# Mutating a nanobody against bacterial cytidine deaminase

The target is a bacterial cytidine deaminase: MNTAQLISEARQAQSKAYAPYSNFQVGAALLTASGKIYQGANIENSSFGLTVCAERNAVFKAVYDGERDLAAIAVCSSGSGYVYPCGACLQVLAEFSPQIRVIISNENDDFREYELKELLPQIFSL

The starting binder is a nanobody, numbered sequentially along its chain: QVQLVESGGGLVQAEGSLRLSCLVSGDISSGYIMGWYRQAPGKQREFVARIDNFDLIGYADSVRGRFTISKDNSKKTLYLQMGSLQPEDTAVYYCRLLLEKTYWGQGTQVTVSS

The predicted pose of the binder on its target:
């Protein structure tokens, strides 16, 4: 897998966002350990608490498909600069692969790469 | 090794047209993002246009409607068709290829005279 592939997949997913309330489209591409890629985009609801983020949409598709070992996720948005996953999305990633690599691209396809713990240092677990 | 060679720059009158080419050598059979960036004297390099392996295209607002990015996979060549050129388009234009990391060409000068 290369970084461009995952960012390109995230950009494709971004175009599929349902974001009429914020006009802020987010795309995500999740790479599993088996080499499969799952796209996700934010799906907004007028009751904002019911909105599902791009990252969680990608993870839920992968898990439903039986893919629970997550290698990397790329995230991009329609905004300028770097837009990071929220704590909820990071916690969902951590449930399955706390060592997942997180790639964040900006509007120019420059990118930053993180280990999950750099973004969520105190993971909730049971 | 990946190498990028730009060509097609030059001097052109305002409202004129140019077509830039970028020949890519190396293996790009995997996913990629290709694009054009430019840098005017004393300014930072800025995004112009991009195209990826899905043919998803993006443009900077300043060039939308005037410039067209395209590629020819058989020739491993990226193009930028520049129309309705204005003096503010004067810059060194760089080809960019993103794979596992970013690769840059050496640049080609475009000068638009009034």

All structures and changes in binding described here are predicted rather than measured.

## The loops facing the target's N-terminal helix and residues 107–111

Round 1 combines G31S, R50A, F54Y and L99Q. In the starting binder, the backbones of G31 and L99 hydrogen-bond to target N2 and A4, respectively. R50 forms a salt bridge with target D109, and F54 lies against target S8, E9 and Q12. On this prediction, the mutations would make binding much weaker. No reliable pose emerges, although removing the salt bridge is one plausible cost.

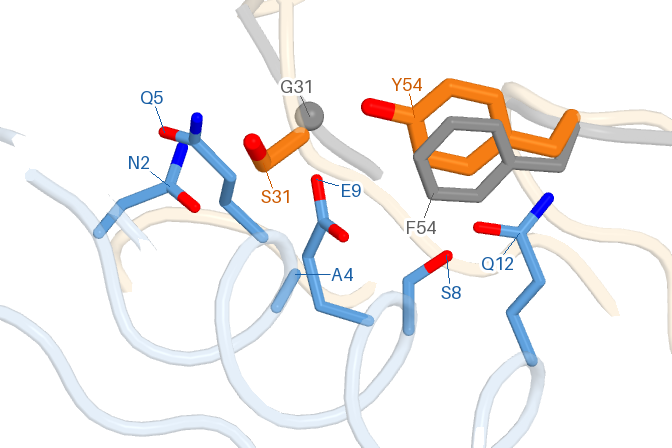
F54Y and G31S laid onto the earlier design's pose near target N2, S8, E9 and Q12, with old side chains gray, new ones orange and target residues blue. Here and below, any dashes link polar atoms that lie close in one sampled model; only those that persist from model to model count as bonds in the text.

Round 2 pairs N53I with L98K. N53 hydrogen-bonds to target S8, while L98 rests against target A4 and F111. The pair seems to diminish predicted affinity sharply, and the binder cannot be placed with confidence. Lysine may be poorly suited to those nonpolar neighbors, which offer its charge nothing in exchange for lost water.

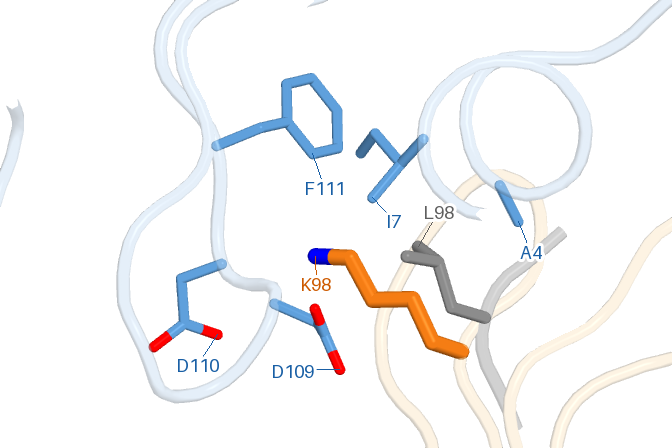
L98K beside target A4, I7 and F111.

Round 3 introduces Y32L, D52Y, L56F and L98W. Y32 grazes target A4, D52 hydrogen-bonds to target S8, L56 contacts target R11, and L98 meets target A4 and F111. Modelled binding deteriorates greatly versus the running best, with no dependable pose. Three larger aromatic side chains may crowd the interface.

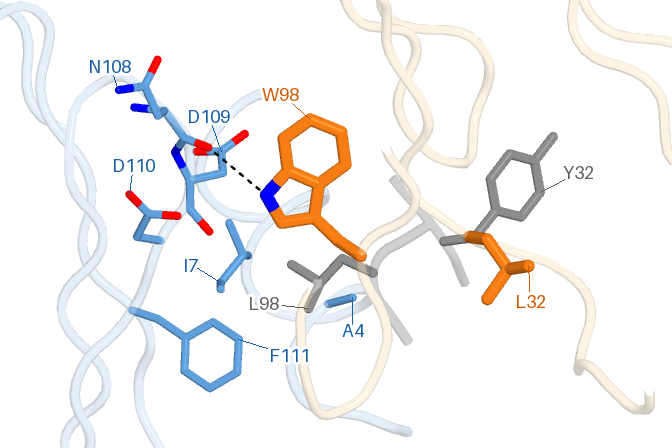
L98W and Y32L near target A4, I7, D109 and F111.

Round 4 tries R96Y and L99F. R96 forms a salt bridge with target D110 and hydrogen-bonds to the backbone of target N108 and D109, while L99 makes a backbone bond to target A4. In this variant, the binder's predicted hold is far weaker and its placement uncertain. Tyrosine cannot supply the positive charge that complements this acidic patch, which may contribute.

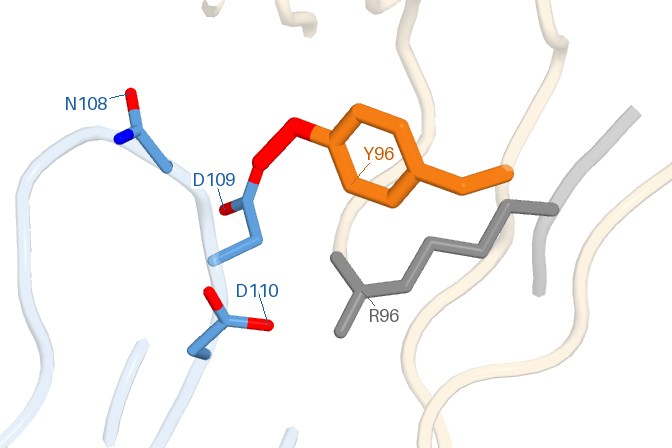
R96Y facing target N108, D109 and D110.

Round 5 makes G31K and R96K, changing the glycine bonded to target N2 and the arginine paired with target D110. In their presence, computed binding appears greatly diminished, and no clear pose results. Lysine keeps arginine's charge but lacks its broad, flat array of hydrogen-bond donors. Losing glycine's backbone freedom could matter too.

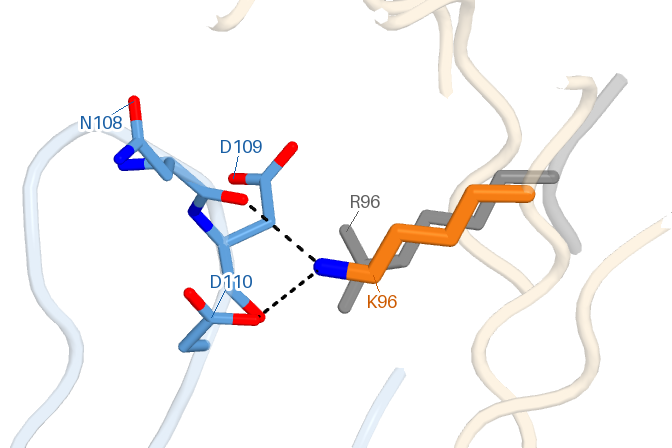
R96K beside target N108, D109 and D110.

Round 6 combines I33T, N53A, F54S and L56Y. I33 nestles against target I7, S8 and D109, while the other three line the target helix from S8 to Q12. The prediction is a large loss in affinity, without a trustworthy pose. Shrinking I33 and F54 to small polar residues probably removes useful packing.

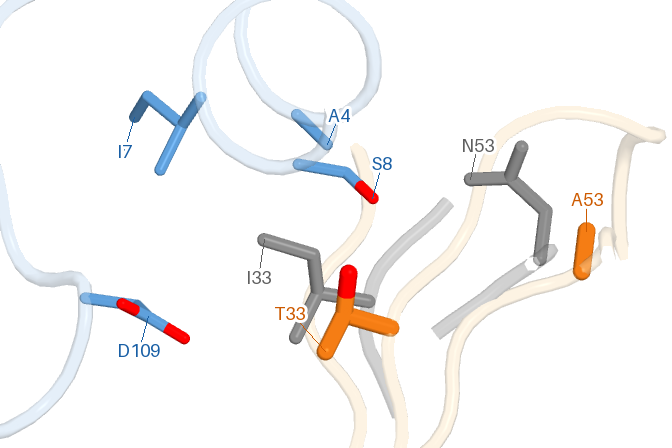
I33T and N53A near target A4, I7, S8 and D109.

Round 7 tests S30A and D52S, whose original residues hydrogen-bond to target N2 and S8, respectively. On this prediction, the pair would weaken binding considerably. The geometry is too uncertain to explain why, though serine may be too short to fill the space beside target S8.

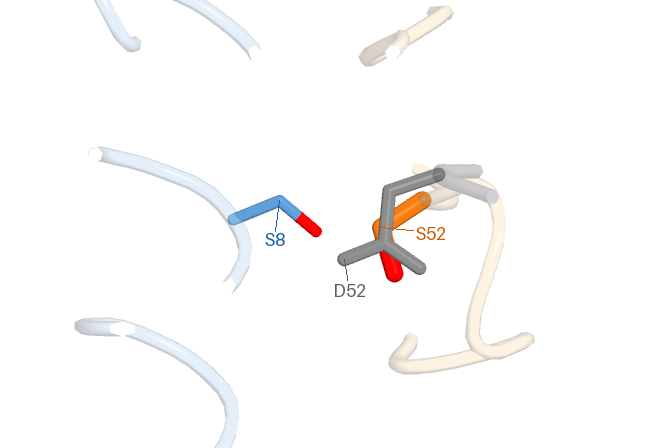
D52S next to target S8.

Round 8 brings together I33D, D52E, L56F and L99F. I33 touches target I7, S8 and D109, and the others meet target S8, R11 and A4, respectively. The set seems to cut predicted affinity severely, leaving the pose unresolved. Aspartate at position 33 may both forfeit hydrophobic contact and repel target D109.

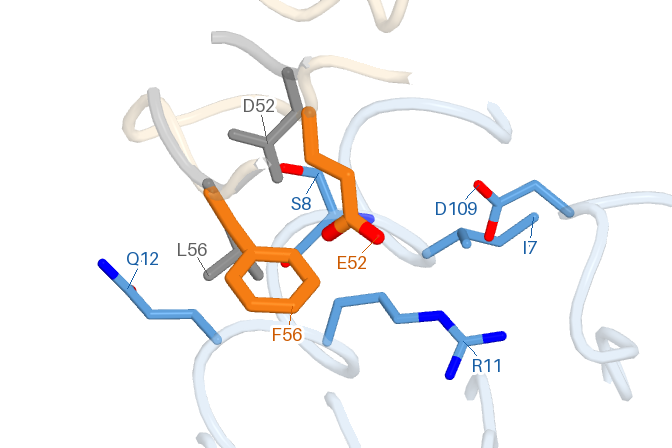
L56F and D52E laid onto the earlier design's pose near target S8, R11 and Q12.

## The helix face from Q5 to Q12

Round 9 applies N53F, F54Y, L56I and K101T to the running best, still the starting design. N53 bonds to target S8, F54 covers target S8, E9 and Q12, L56 meets target R11, and K101 has no lasting contact. Predicted binding deteriorates.

F53 finds no steady partner, nor does T101. Y54 hydrogen-bonds to target E9 but leaves target Q12, which I56 now touches in place of target R11. Elsewhere, binder Y37 packs against target N108, and binder E100 engages target N2 and T3. These gains apparently fail to offset a poorer fit along the helix.

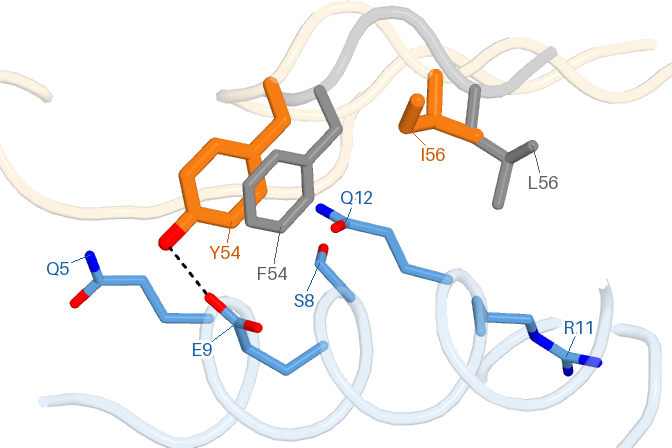
F54Y and L56I along target S8, E9, R11 and Q12.

Round 10 pairs I33W with F54Q. Both original residues touch target S8, with I33 also reaching target I7 and D109, and F54 target E9 and Q12. The variant's modelled hold is much weaker, and no convincing complex forms. Tryptophan may overfill the isoleucine's space, while glutamine gives up a flat packing surface.

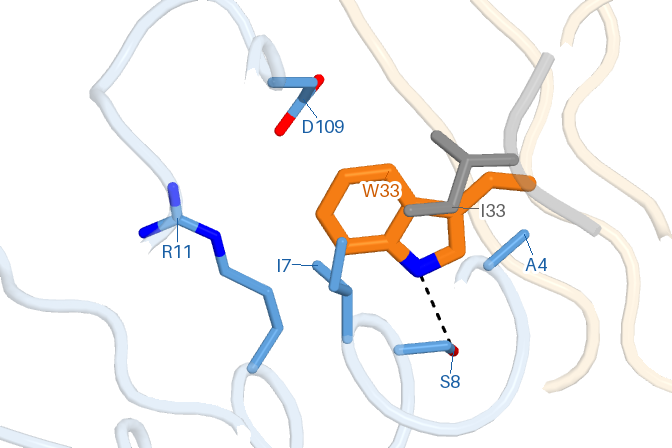
I33W among target I7, S8, R11 and D109.

## The start of the helix and its surroundings

Round 11 makes N53K, L56N, L98Y and E100L. N53 and L56 contact target S8 and R11, respectively, L98 sits against target A4 and F111, and E100 only brushes target N2, T3 and F111. With these mutations, predicted binding appears strongly diminished. The new contacts cannot be assigned, but replacing two packing leucines may be costly.

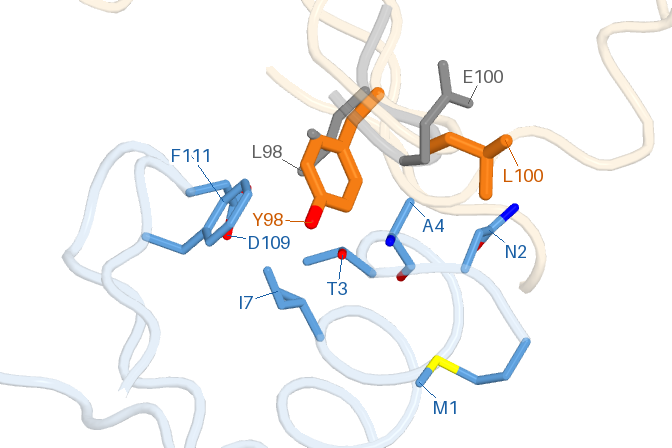
L98Y and E100L laid onto the earlier design's pose near target N2, T3, A4 and F111.

Round 12 introduces M34L, N53L, E100D and T102S. N53 hydrogen-bonds to target S8 and E100 skims target N2, T3 and F111, whereas M34 and T102 make no consistent contact. The computed result is a gain in affinity, and all four mutations are carried into the new running best.

D100 packs against target N2 and hydrogen-bonds to both the backbone and side chain of target T3. L53 trades the bond to target S8 for packing against target Q5, and F54 loses touch with target Q12. Aspartate's shorter side chain may hold its carboxylate neatly at the start of the helix, where exposed backbone amides generally favor negative charge. No single mutation can be credited, however.

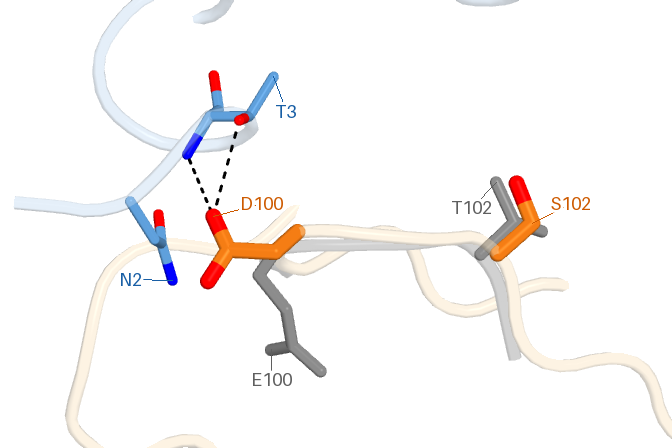
E100D and T102S with target N2 and T3.

Round 13 adds Y32I and R96K. Y32 lightly touches target A4 and S8, while R96 engages target N108, D109 and D110. On this prediction, binding would be far weaker, with no reliable pose. R96K has now accompanied two large losses, suggesting that charge alone is insufficient here, although a second mutation is present each time.

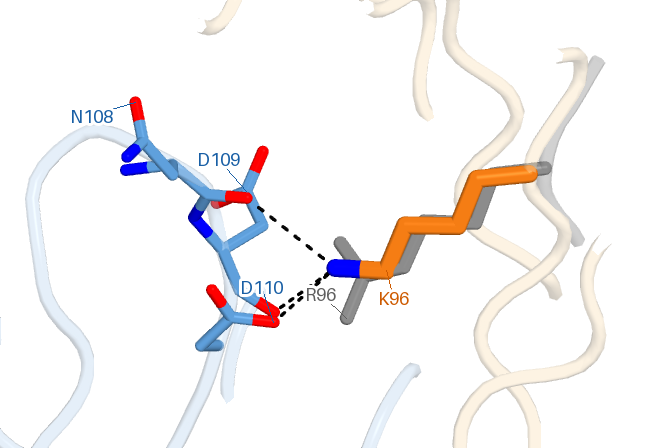
R96K opposite target N108, D109 and D110.

## Contacts around target A4, Q5 and S8

Round 14 makes D52N and L53T. D52 touches and hydrogen-bonds to target S8, and L53 leans on target Q5. The pair seems to enhance predicted affinity, and both mutations join the running best.

N52 still packs against target S8 without the hydrogen bond, while T53 hydrogen-bonds to target Q5. Binder Y37 switches its bond from target N108 to D110, R50 gains packing against target N108, and F54 recovers target Q12. The bonds from S30 to target N2 and from R96 to target N108 disappear. Threonine's hydroxyl plausibly suits the polar glutamine, though the wider rearrangement may also contribute.

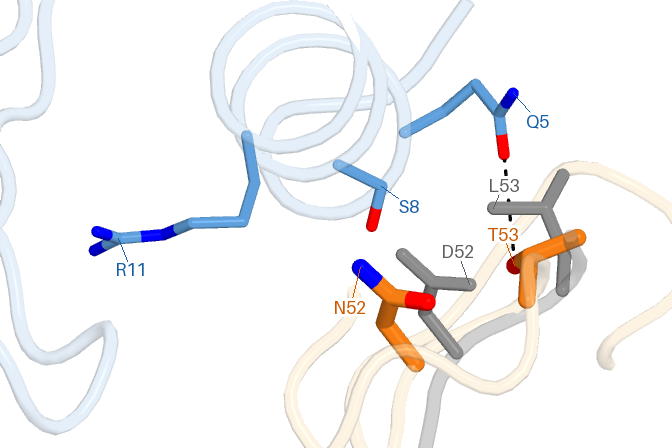
D52N and L53T near target Q5, S8 and R11.

Round 15 tries Y32S and L99Q. Y32 grazes target A4, Q5 and S8, and L99 shares a backbone hydrogen bond with target A4. Computed binding deteriorates steeply versus the running best.

Both new residues merely brush target A4. Binder G31 moves its backbone bond from target N2 to S8, while T53 loses its bond to target Q5 and R50 its packing against target N108. The original side chains may therefore help position the loops despite making little direct contact.

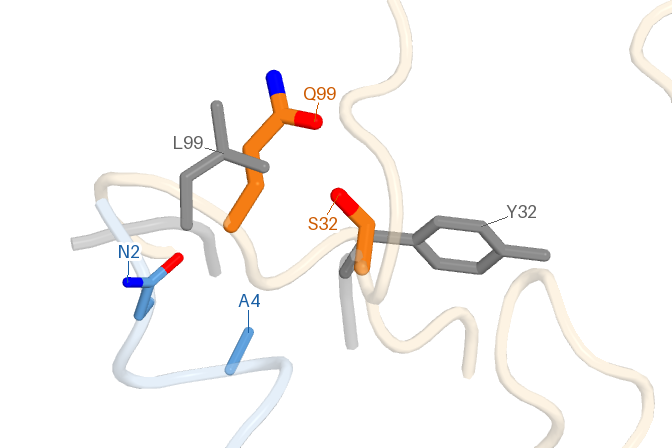
L99Q and Y32S beside target N2 and A4.

Round 16 combines F54Y and L99E. F54 spans target S8, E9 and Q12, and L99 bonds through its backbone to target A4. In this variant, the binder's expected hold is much weaker.

E99 keeps the backbone bond. Y54 hydrogen-bonds to target Q5 and E9 but leaves target Q12, and T53 loses its bond to target Q5. Binder Y37 shifts back from target D110 to N108, which R50 no longer packs against. Tyrosine may displace useful contacts, or glutamate may unsettle its loop. Adding hydrogen bonds at one position does not guarantee a better interface.

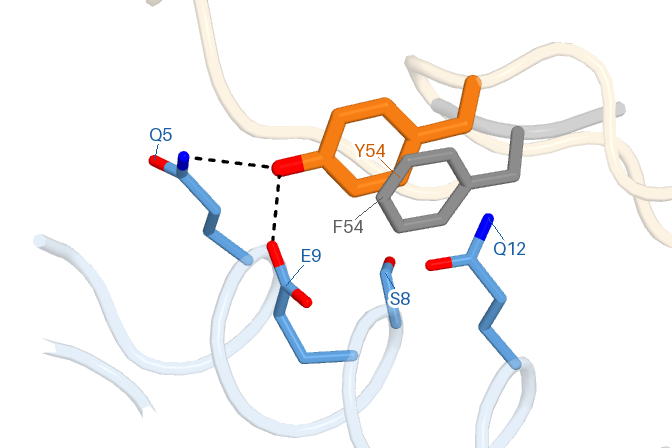
F54Y against target Q5, S8, E9 and Q12.

Round 17 pairs the reversion N52D with K101E. N52 rests against target S8, and K101 has no stable contact. In their presence, predicted binding appears diminished, so the running best stands.

D52 regains its hydrogen bond to target S8, and E101 finds no steady partner. The earlier bonds of binder S30, Y37 and R96 return, while T53 loses its bond to target Q5, Y37 its bond to target D110, and R50 its packing against target N108. Much of round 14's rearrangement is thus undone, suggesting that neutral N52 supports it, although K101E may share responsibility.

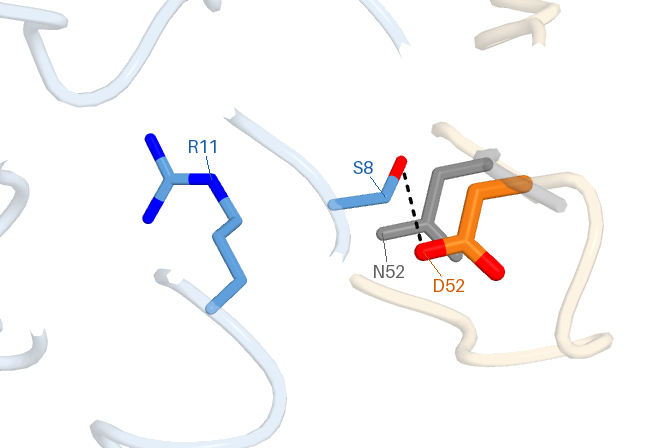
N52D near target S8 and R11.

## The interface as a whole

The best design overall comes from round 14 and carries M34L, D52N, N53T, E100D and T102S. It is predicted to bind far better than the starting design, with moderate confidence in the modelled interface.

Its sequence is: QVQLVESGGGLVQAEGSLRLSCLVSGDISSGYILGWYRQAPGKQREFVARINTFDLIGYADSVRGRFTISKDNSKKTLYLQMGSLQPEDTAVYYCRLLLDKSYWGQGTQVTVSS

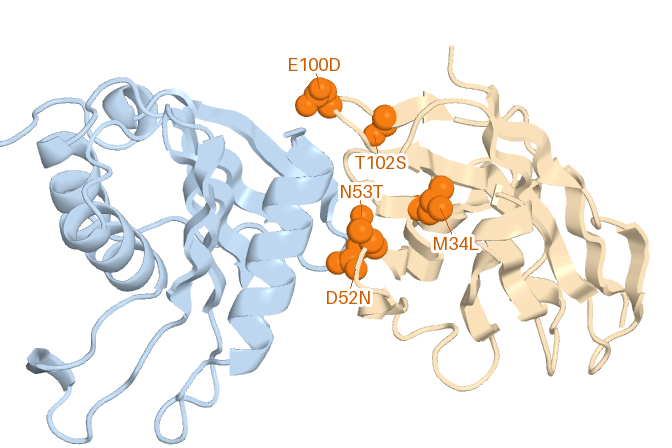
The whole final complex, with the target pale blue, the binder pale orange and side chains that differ from the start as orange spheres.

The predictions favor a binder that engages both the target's N-terminal helix and its 107–111 segment. Hydrophobic side chains supply the packing: I33 against target A4 and I7, L98 against target A4 and F111, and F54 and L56 along the helix. Arginines at binder positions 50 and 96 complement target D109 and D110, while the backbones of G31 and L99 bond to target N2 and A4. Compact polar residues complete the favored arrangement, with N52 beside target S8, T53 bonded to target Q5 and D100 bonded to target T3.

Because every round changes several residues, the cautions are inferences from combinations. The predictions disfavor putting charge or extra bulk at binder positions 33 and 98, replacing either arginine, changing F54 even to tyrosine, and treating Y32 or L99 as expendable because their side chains make little contact with the target.